The target is immunity protein Imm1 from Prauserella, possibly a single domain of it: MSTTLRAQPAYDVTTIPDADELLRIMDNVNRELARPPEAGVVWELYSGEDGEHVLVVGIRGDRGCLSWAEPSELQLPVNGLNVEPVEYFTWDGHQYDQDPGSEVPIETMHAAVREYVTTRQRPTCVQWVAAPP

The starting design is an 86-residue minibinder: RRRRRLRARLDGSEAVVTAYEQRPFLRVYIKLPRGTFRARVPLDRTLFAALARSAEVLSARAEDGEIVLELRPTGSRNIHVRVWFR

Structure prediction before any mutation:
């Protein structure tokens, strides 16, 4: 093994062989990162230097968050749980609030991460809608 | 990739702009100054939309491939945008 996966605010999934290792790092960061009470931790996942998308993923208690970003469109899960924006922070300490409608049960976030690492495409385990302007 | 912290001067105000190169995009975090300020932004629809959601646009004009804006914060002063490389 040439490198151990480290905590980072964003990951190129083309370099990650094991989604479960990534999820374990995220769980560790969630436990250890000092931040305001009730705030989540958020990451950006992408696929190589020529990709045109980002899967935004996060953890907040028993919820996760998901969004799918392209240069001109943001998509959110159908039936997202939060009606208001929610405070999330990156590993490196930047505030990056998550939109209304972005939160899901934590298990849905895990499934989306596993699928994305494997397929490098928008997860089909989630139904998506365009975010309001 | 390398973290970069930049200071930008916004027509007599100072916003704190931190950008990280993360091909295929830059991750850009902006902390807006308090009160009314003026900003020069590239012709990037995502950045303009993020600013317009977080601040009232008091004036706007095009200049040399950029938009010069006068803004007053109305929401969060902590803005995150992605700027895609082309």
């Amino acid at each position: 093994m040439s490198t151990t996966l480290r905590a980072q605010p964003a990951y190129d999934v083309t370099t990650i062989p094991d989604a479960d290792e990534l999820l374990r790092i995220m769980d560790n960061v969630n436990r250890e990162l000092a931040r305001p009470p009730e705030a989540g931790v958020v990451w950006e996942l992408y696929s190589g230097e020529d990709g045109e998308h980002v899967l935004v993923v996060g953890i907040r208690g028993d919820r996760g968050c998901l969004s799918w970003a392209e240069p001109s469109e943001l998509q959110l899960p159908v039936n997202g749980l939060n009606v208001e924006p929610v405070e999330y922070f990156t590993w490196d300490g930047h505030q990056y609030d998550q939109d209304p409608g972005s939160e899901v049960p934590i298990e849905t976030m895990h499934a989306a991460v596993r699928e994305y690492v494997t397929t490098r495409q928008r997860p089909t385990c989630v139904q998506w809608v365009a975010a309001p302007p | 990739r390398r973290r970069r912290r930049l200071r930008a001067r916004l027509d007599g105000s100072e916003a704190v702009v931190t950008a990280y190169e993360q091909r295929p995009f830059l991750r850009v975090y902006i902390k807006l100054p308090r009160g009314t300020f003026r900003a020069r932004v590239p012709l990037d629809r995502t950045l303009f939309a993020a600013l317009a959601r977080s601040a009232e646009v008091l004036s706007a004009r095009a200049e040399d491939g950029e938009i010069v804006l006068e803004l007053r914060p109305t929401g969060s002063r902590n803005i995150h945008v992605r700027v895609w490389f082309r």

The site combines strands and loops of the target, where acidic Glu44, Glu49 and Asp92 lie among Tyr46, Val54, His94 and Tyr96. The binder meets it mainly with strands 2, 3 and 8. All structures and outcomes here are computed rather than measured, and real binding may differ. Each mutant is made from, and compared with, the best design so far, called the incumbent.

Q: Binder Tyr20, on strand 2, packs against and hydrogen-bonds to target His94, while binder Leu32, in a loop, has no steady contact. Are Tyr20→Val and Leu32→Lys together predicted to be deleterious to binding?

A: Yes, deleterious. The mutant cannot be placed reliably on the target. Losing the tyrosine's ring and hydroxyl is a plausible cause, though the lysine may contribute.

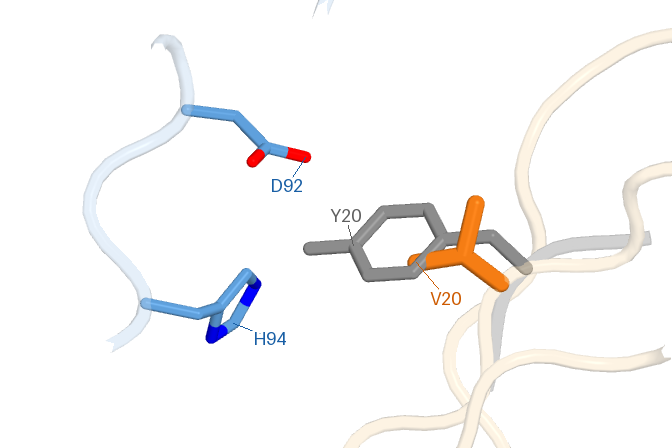
Tyr20→Val beside target Asp92 and His94, with the old side chain gray, the new one orange and target residues blue. These views use one predicted model apiece and draw its polar contacts as dashes; the description keeps to bonds found in a majority of the models.

Q: Binder Arg82, on strand 8, forms a salt bridge with target Glu44, rests on Val54 and hydrogen-bonds to Tyr96. Is the Arg82→Gln mutant predicted to bind more strongly?

A: No, it appears to bind more weakly, with no dependable binding mode. Glutamine probably offers too little here, being neither charged nor strongly hydrophobic.

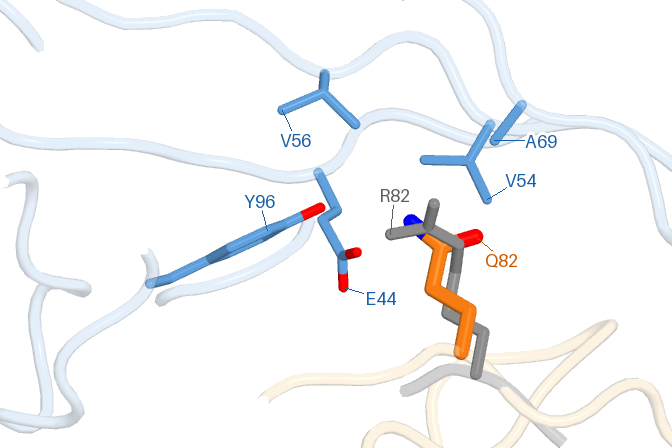
Arg82→Gln with target Glu44, Val54 and Tyr96.

Q: Binder Arg27, on strand 3, lies against target Pro9 and pairs with Asp92. Is Arg27→Met expected to be affinity-enhancing or affinity-reducing?

A: It is expected to be reducing, and the binder's placement becomes uncertain. Methionine is long but lacks the positive guanidinium group that seems to suit this acidic area.

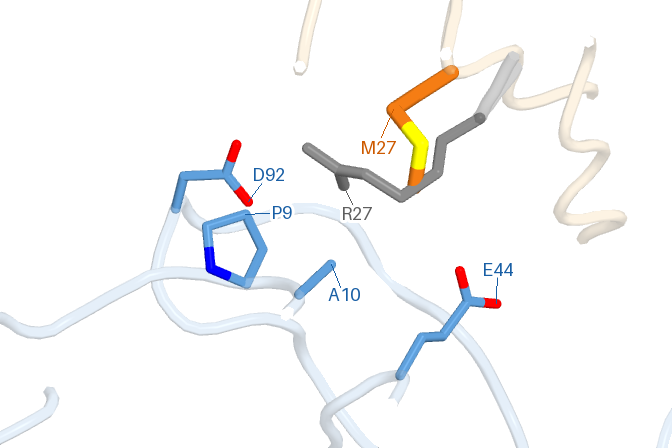
Arg27→Met with target Pro9, Glu44 and Asp92.

Q: Binder Tyr20 and Tyr29 both touch target His94, and the latter, on strand 3, also covers target Thr90. Would swapping the incumbent for a mutant with Tyr20→Ser and Tyr29→Asn improve our hit?

A: No, a setback is predicted, and no convincing complex emerges. Small polar side chains presumably cannot replace the aromatic surface around the histidine, although the two effects cannot be separated.

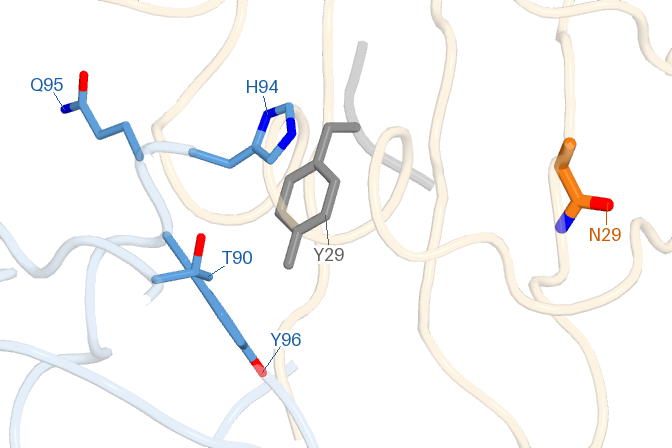
Tyr29→Asn with target Thr90, His94 and Tyr96.

Q: Binder Ser54 sits in a loop without lasting target contact. Is Ser54→Gly predicted to be deleterious to binding?

A: No, it is highly advantageous in the model and is carried forward. Glycine makes no steady contact either, but the interface rearranges. Binder Arg27 leaves target Pro9 and Asp92 for a salt bridge with Glu44, and binder Arg3 takes over Asp92. Binder Phe48 gains target Pro71, while binder Trp84 loses target His53. Glycine allows unusual backbone angles, which may let the binder settle into a better fit.

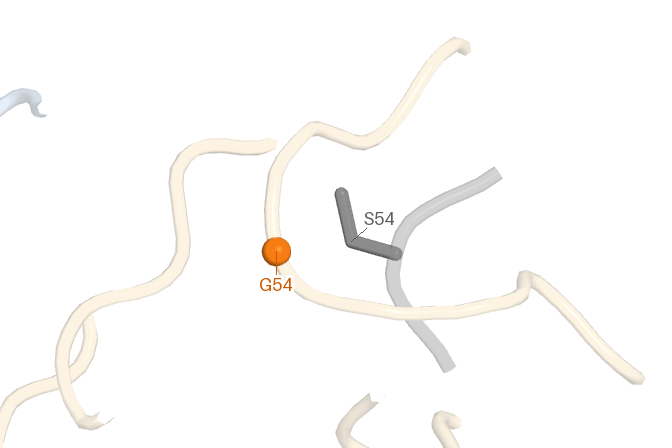
Ser54→Gly, with no target residue near enough to draw.

Q: Binder Leu10, on strand 1, has no steady contact with the target. Is the Leu10→Ile mutant predicted to bind more strongly?

A: Yes, it appears to, and it becomes the incumbent. Isoleucine also stays off the target, but binder Arg27 now packs against its salt-bridge partner, target Glu44. Beta-branched residues favor strands, so the benefit may come from a steadier sheet.

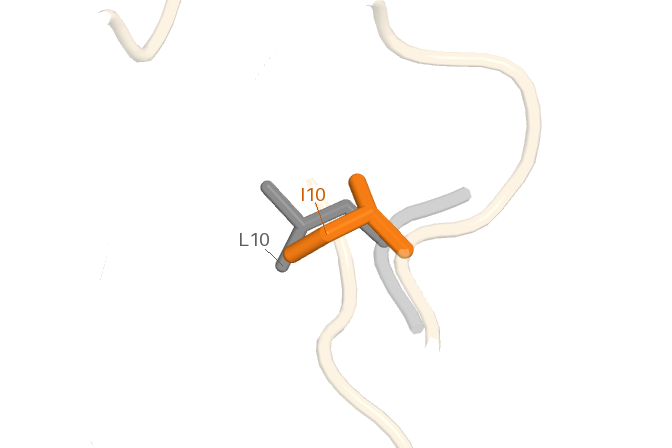
Leu10→Ile, with no target residue within drawing range.

Q: Binder Trp84, on strand 8, hydrogen-bonds to the backbone of target Glu52 and lies against Glu52, Ala69, Glu70 and Pro71. Is Trp84→Phe expected to enhance or reduce affinity?

A: It is expected to reduce it. Phenylalanine retains only target Glu70 and Pro71, and packing shifts elsewhere. The smaller ring covers less surface and has no NH to donate, which likely explains the loss.

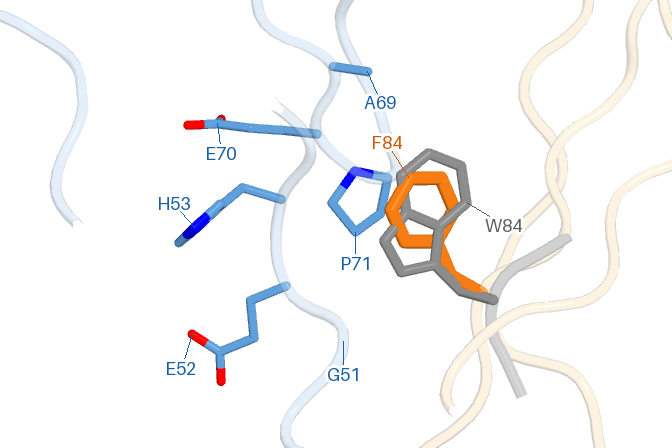
Trp84→Phe with target Glu52, Ala69, Glu70 and Pro71.

Q: Binder Arg23, in the loop between strands 2 and 3, leans on target Glu49. Would trading the incumbent for the Arg23→Leu mutant improve our hit?

A: No, the prediction is a major setback, with no trustworthy docking. Although the original contact is not a salt bridge, a positive side chain probably suits this acidic target loop much better than a hydrophobic one.

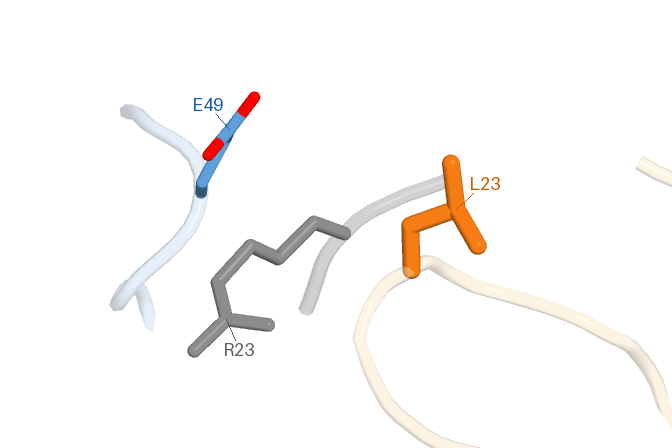
Arg23→Leu beside target Glu49.

Q: Binder Arg3, in a loop, touches target Pro9 and pairs with Asp92, while binder Arg27 pairs with target Glu44. Are Arg3→Lys and Arg27→Tyr together predicted to be deleterious?

A: Yes, severely. The lysine keeps the salt bridge to Asp92, and the tyrosine packs against Glu44 with a hydrogen bond in place of the charge pair. Binder Tyr20 and Gln22 lose their hydrogen bonds to target His94 and Tyr46. The missing charge may matter, but neither replacement is tested alone.

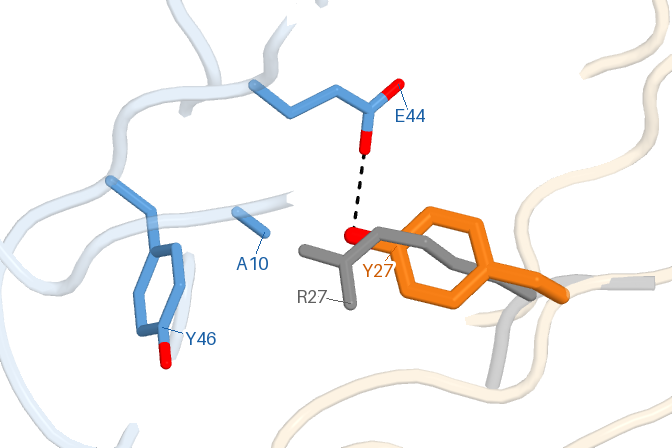
Arg27→Tyr with target Ala10, Glu44 and Tyr46.

Q: On strand 3, binder Phe25 covers target Tyr46 and Val54, and binder Arg27 holds target Glu44. Is a mutant with Phe25→Gln and Arg27→Tyr predicted to bind more strongly?

A: No, it appears to bind far more weakly. The binder sits differently, with the glutamine disengaged and the tyrosine touching and hydrogen-bonding to target Gln95. Removing a hydrophobic contact and a salt bridge together probably unmoors the strand.

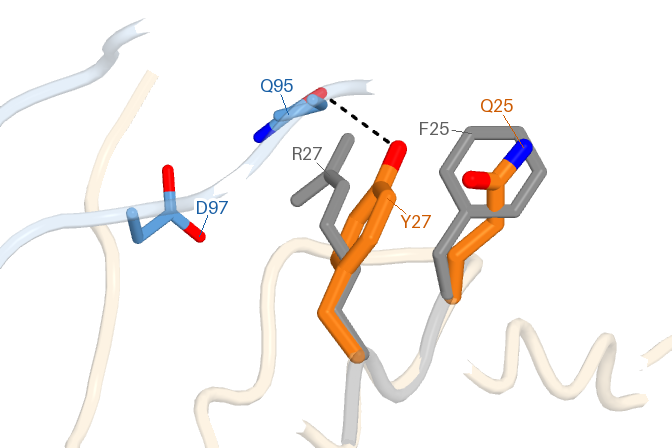
Arg27→Tyr and Phe25→Gln with target Gln95 and Asp97.

Q: Binder Arg27 both packs and pairs with target Glu44. Is Arg27→Asp expected to be affinity-enhancing or affinity-reducing?

A: It is expected to be sharply reducing, and the model finds no reliable arrangement. A short, negative side chain likely turns attraction to Glu44 into repulsion.

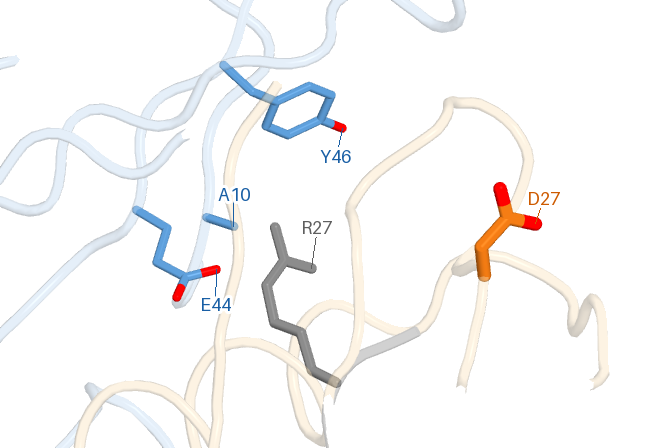
Arg27→Asp with target Ala10, Glu44 and Tyr46.

Q: Arg27→Lys puts a different positive group at the binder position facing target Glu44. Would swapping the incumbent for this mutant improve our hit?

A: No, it is a predicted setback. Lysine keeps both the salt bridge and the packing, yet binder Gln22 loses target Tyr46 and binder Phe48 loses target Glu52. Charge alone seems insufficient: arginine's broad, flat tip may hold a geometry that supports other contacts.

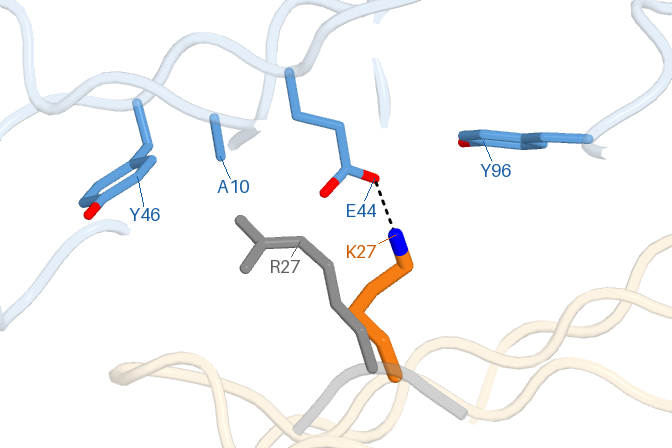
Arg27→Lys with target Glu44, Tyr46 and Tyr96.

Q: Binder Leu51, on strand 5, only grazes target Ala69, Glu70 and Glu73. Is Leu51→Glu predicted to be deleterious to binding?

A: Yes, deleterious. The binder adopts another orientation, and the glutamate finds no steady partner. Repulsion from the two target glutamates is a reasonable explanation.

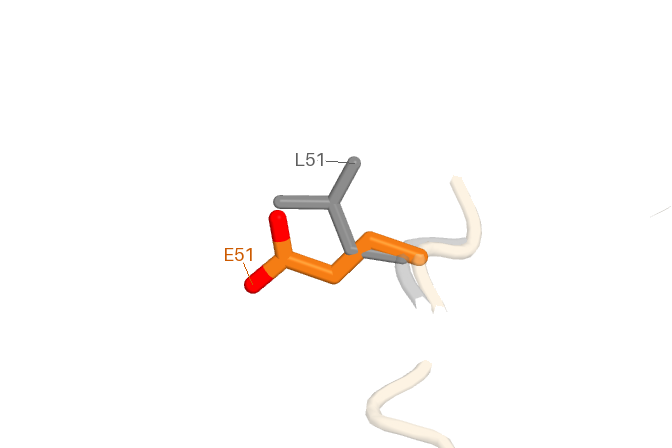
Leu51→Glu, with no target residue close enough to show.

Q: Binder Tyr29 rests on target Thr90 and His94, and binder Phe48, on strand 5, on target Glu52 and Pro71. Is a mutant with Tyr29→Arg and Phe48→Arg predicted to bind more strongly?

A: No, it appears to bind much more weakly. Binder Arg29 pairs with target Asp92 and hydrogen-bonds to His94, and binder Arg48 pairs with target Glu52. However, their packing on Thr90 and Pro71 is gone, as is the hydrogen bond from binder His80 to target Glu44. New salt bridges apparently do not make up for a disturbed fit.

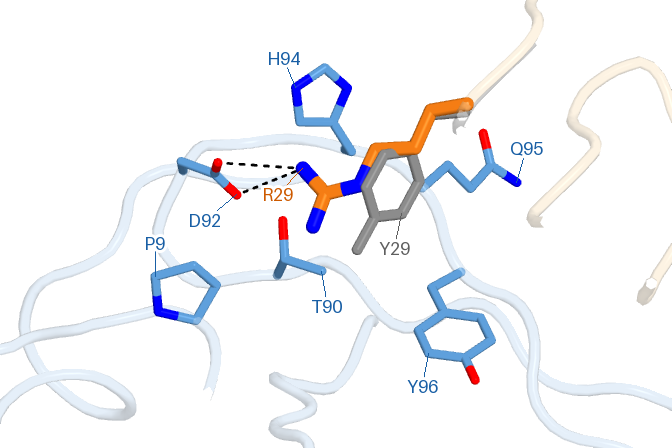
Tyr29→Arg with target Thr90, Asp92 and His94.

Q: Binder Arg1, at the start of the chain, brushes target Tyr46 and Glu49. Is Arg1→Asp expected to enhance or reduce affinity?

A: It is expected to do neither, so the incumbent stays. Aspartate just skims target Gln8, and binder Arg53 gains contact with target Asp97. This terminus is probably too loosely engaged for its charge to matter.

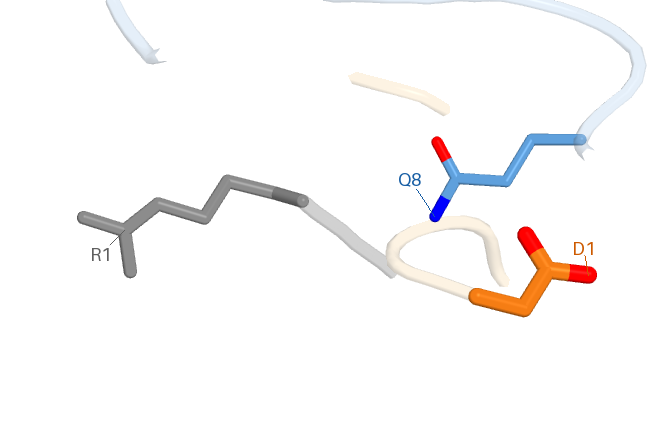
Arg1→Asp near target Gln8.

Q: The ring of binder Phe48 meets target Glu52 and Pro71. Would exchanging the incumbent for the Phe48→Ile mutant improve our hit?

A: No, it is modelled as a lateral change and is not kept. Isoleucine makes no lasting contact, but binder Leu51 settles onto target Ala69 and Leu74, which may compensate.

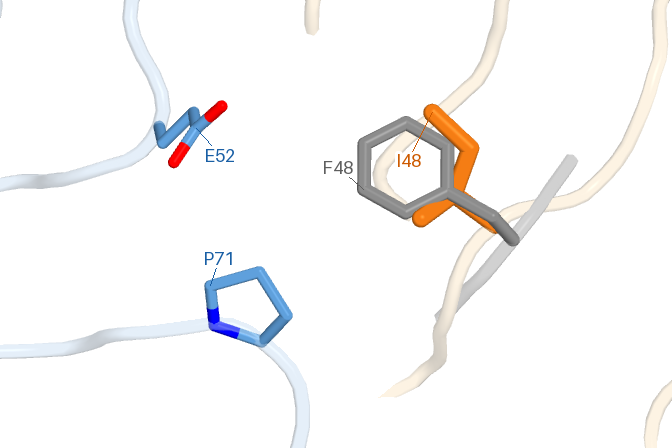
Phe48→Ile with target Glu52 and Pro71.

Q: In the incumbent, binder Leu51 makes only glancing contact with target Ala69, Glu70 and Glu73. Is Leu51→Gly predicted to be deleterious?

A: No, it is neutral, and the leucine stays. Glycine has no steady contact, and gains and losses elsewhere seem to balance. This suggests that the earlier glutamate suffers from its added charge more than from the missing leucine.

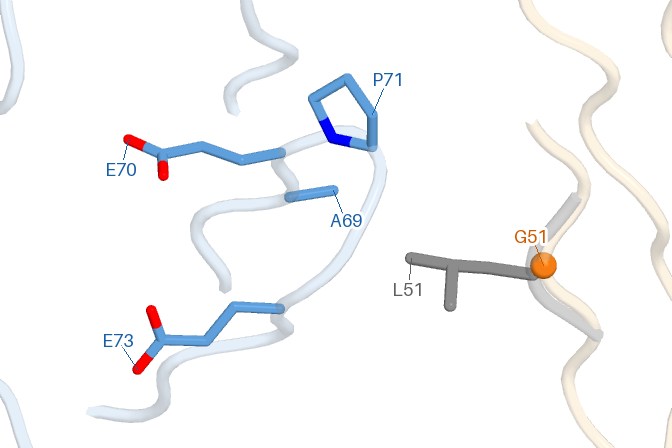
Leu51→Gly with target Ala69, Glu70 and Glu73.

Q: Binder Gly75, in a loop, has no steady contact, while binder Arg82 engages target Glu44, Val54 and Tyr96. Is a mutant with Gly75→Ser and Arg82→Leu predicted to bind more strongly?

A: Yes, it appears to, and both replacements are kept. Serine remains off the target, and leucine retains only the packing on Val54. Binder Leu51 gains target Ala69, and binder Arg77 reaches target Pro85 and pairs with Asp97. Leucine may suit the valine better than polar glutamine does, with binder Arg27 now balancing target Glu44. Still, the background has changed since that test, and the serine could share the credit.

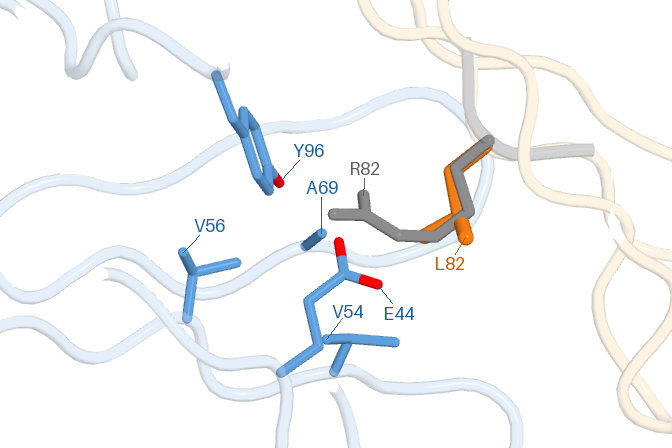
Arg82→Leu with target Glu44, Val54, Val56 and Tyr96.

Q: Binder Tyr29 covers target Thr90 and His94. Binder Arg53, on strand 5, hydrogen-bonds to target Ser67 and Gln98, lies against Leu74 and Tyr96, and pairs with Asp99. Are Tyr29→Trp and Arg53→Glu together expected to enhance or reduce affinity?

A: They are expected to reduce it. Tryptophan keeps the tyrosine's partners and adds target Tyr96. Glutamate keeps the packing and hydrogen-bonds to Tyr96, but loses the arginine's polar links and puts negative charge near target Asp99. Binder Arg77 pairs with that aspartate instead, and binder Asn78 loses target Gln95. Charge repulsion is a plausible cause, though the tryptophan's effect is not isolated.

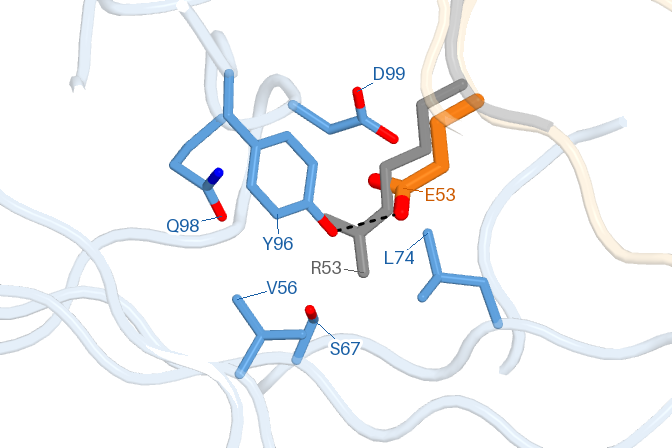
Arg53→Glu with target Ser67, Leu74, Tyr96, Gln98 and Asp99.

The best design overall carries Leu10→Ile, Ser54→Gly, Gly75→Ser and Arg82→Leu. It is predicted to be far better than the start, with a confidently modelled interface.

Its sequence is: RRRRRLRARIDGSEAVVTAYEQRPFLRVYIKLPRGTFRARVPLDRTLFAALARGAEVLSARAEDGEIVLELRPTSSRNIHVLVWFR

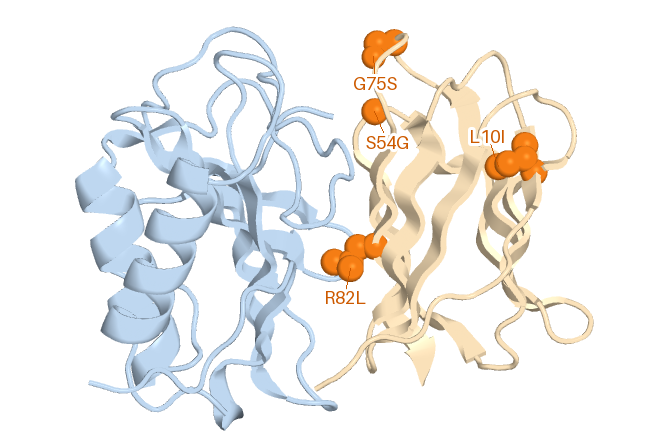
The final complex, with the target pale blue, the binder pale orange and side chains that differ from the start as orange spheres.

The predictions favor a binder that meets this target's acidic residues with well-placed arginines: binder Arg27 at target Glu44 and binder Arg23 beside target Glu49, supported by binder Arg3, Arg53 and Arg77 at target Asp92, Asp99 and Asp97 respectively. At position 27, even lysine falls short.

They also favor aromatic packing, with binder Tyr20 and Tyr29 around target His94, binder Phe25 over target Tyr46 and Val54, and binder Trp84 spanning target Glu52 and Pro71. Leucine fits binder position 82, at least alongside Ser75. Away from the contacts, binder Gly54 and Ile10 appear to help indirectly, while positions 1, 48 and 51 tolerate some change.

The predictions argue against acidic side chains at binder positions 27 and 51, and probably 53, against shrinking the central aromatic residues, and against trading aromatic packing for extra salt bridges.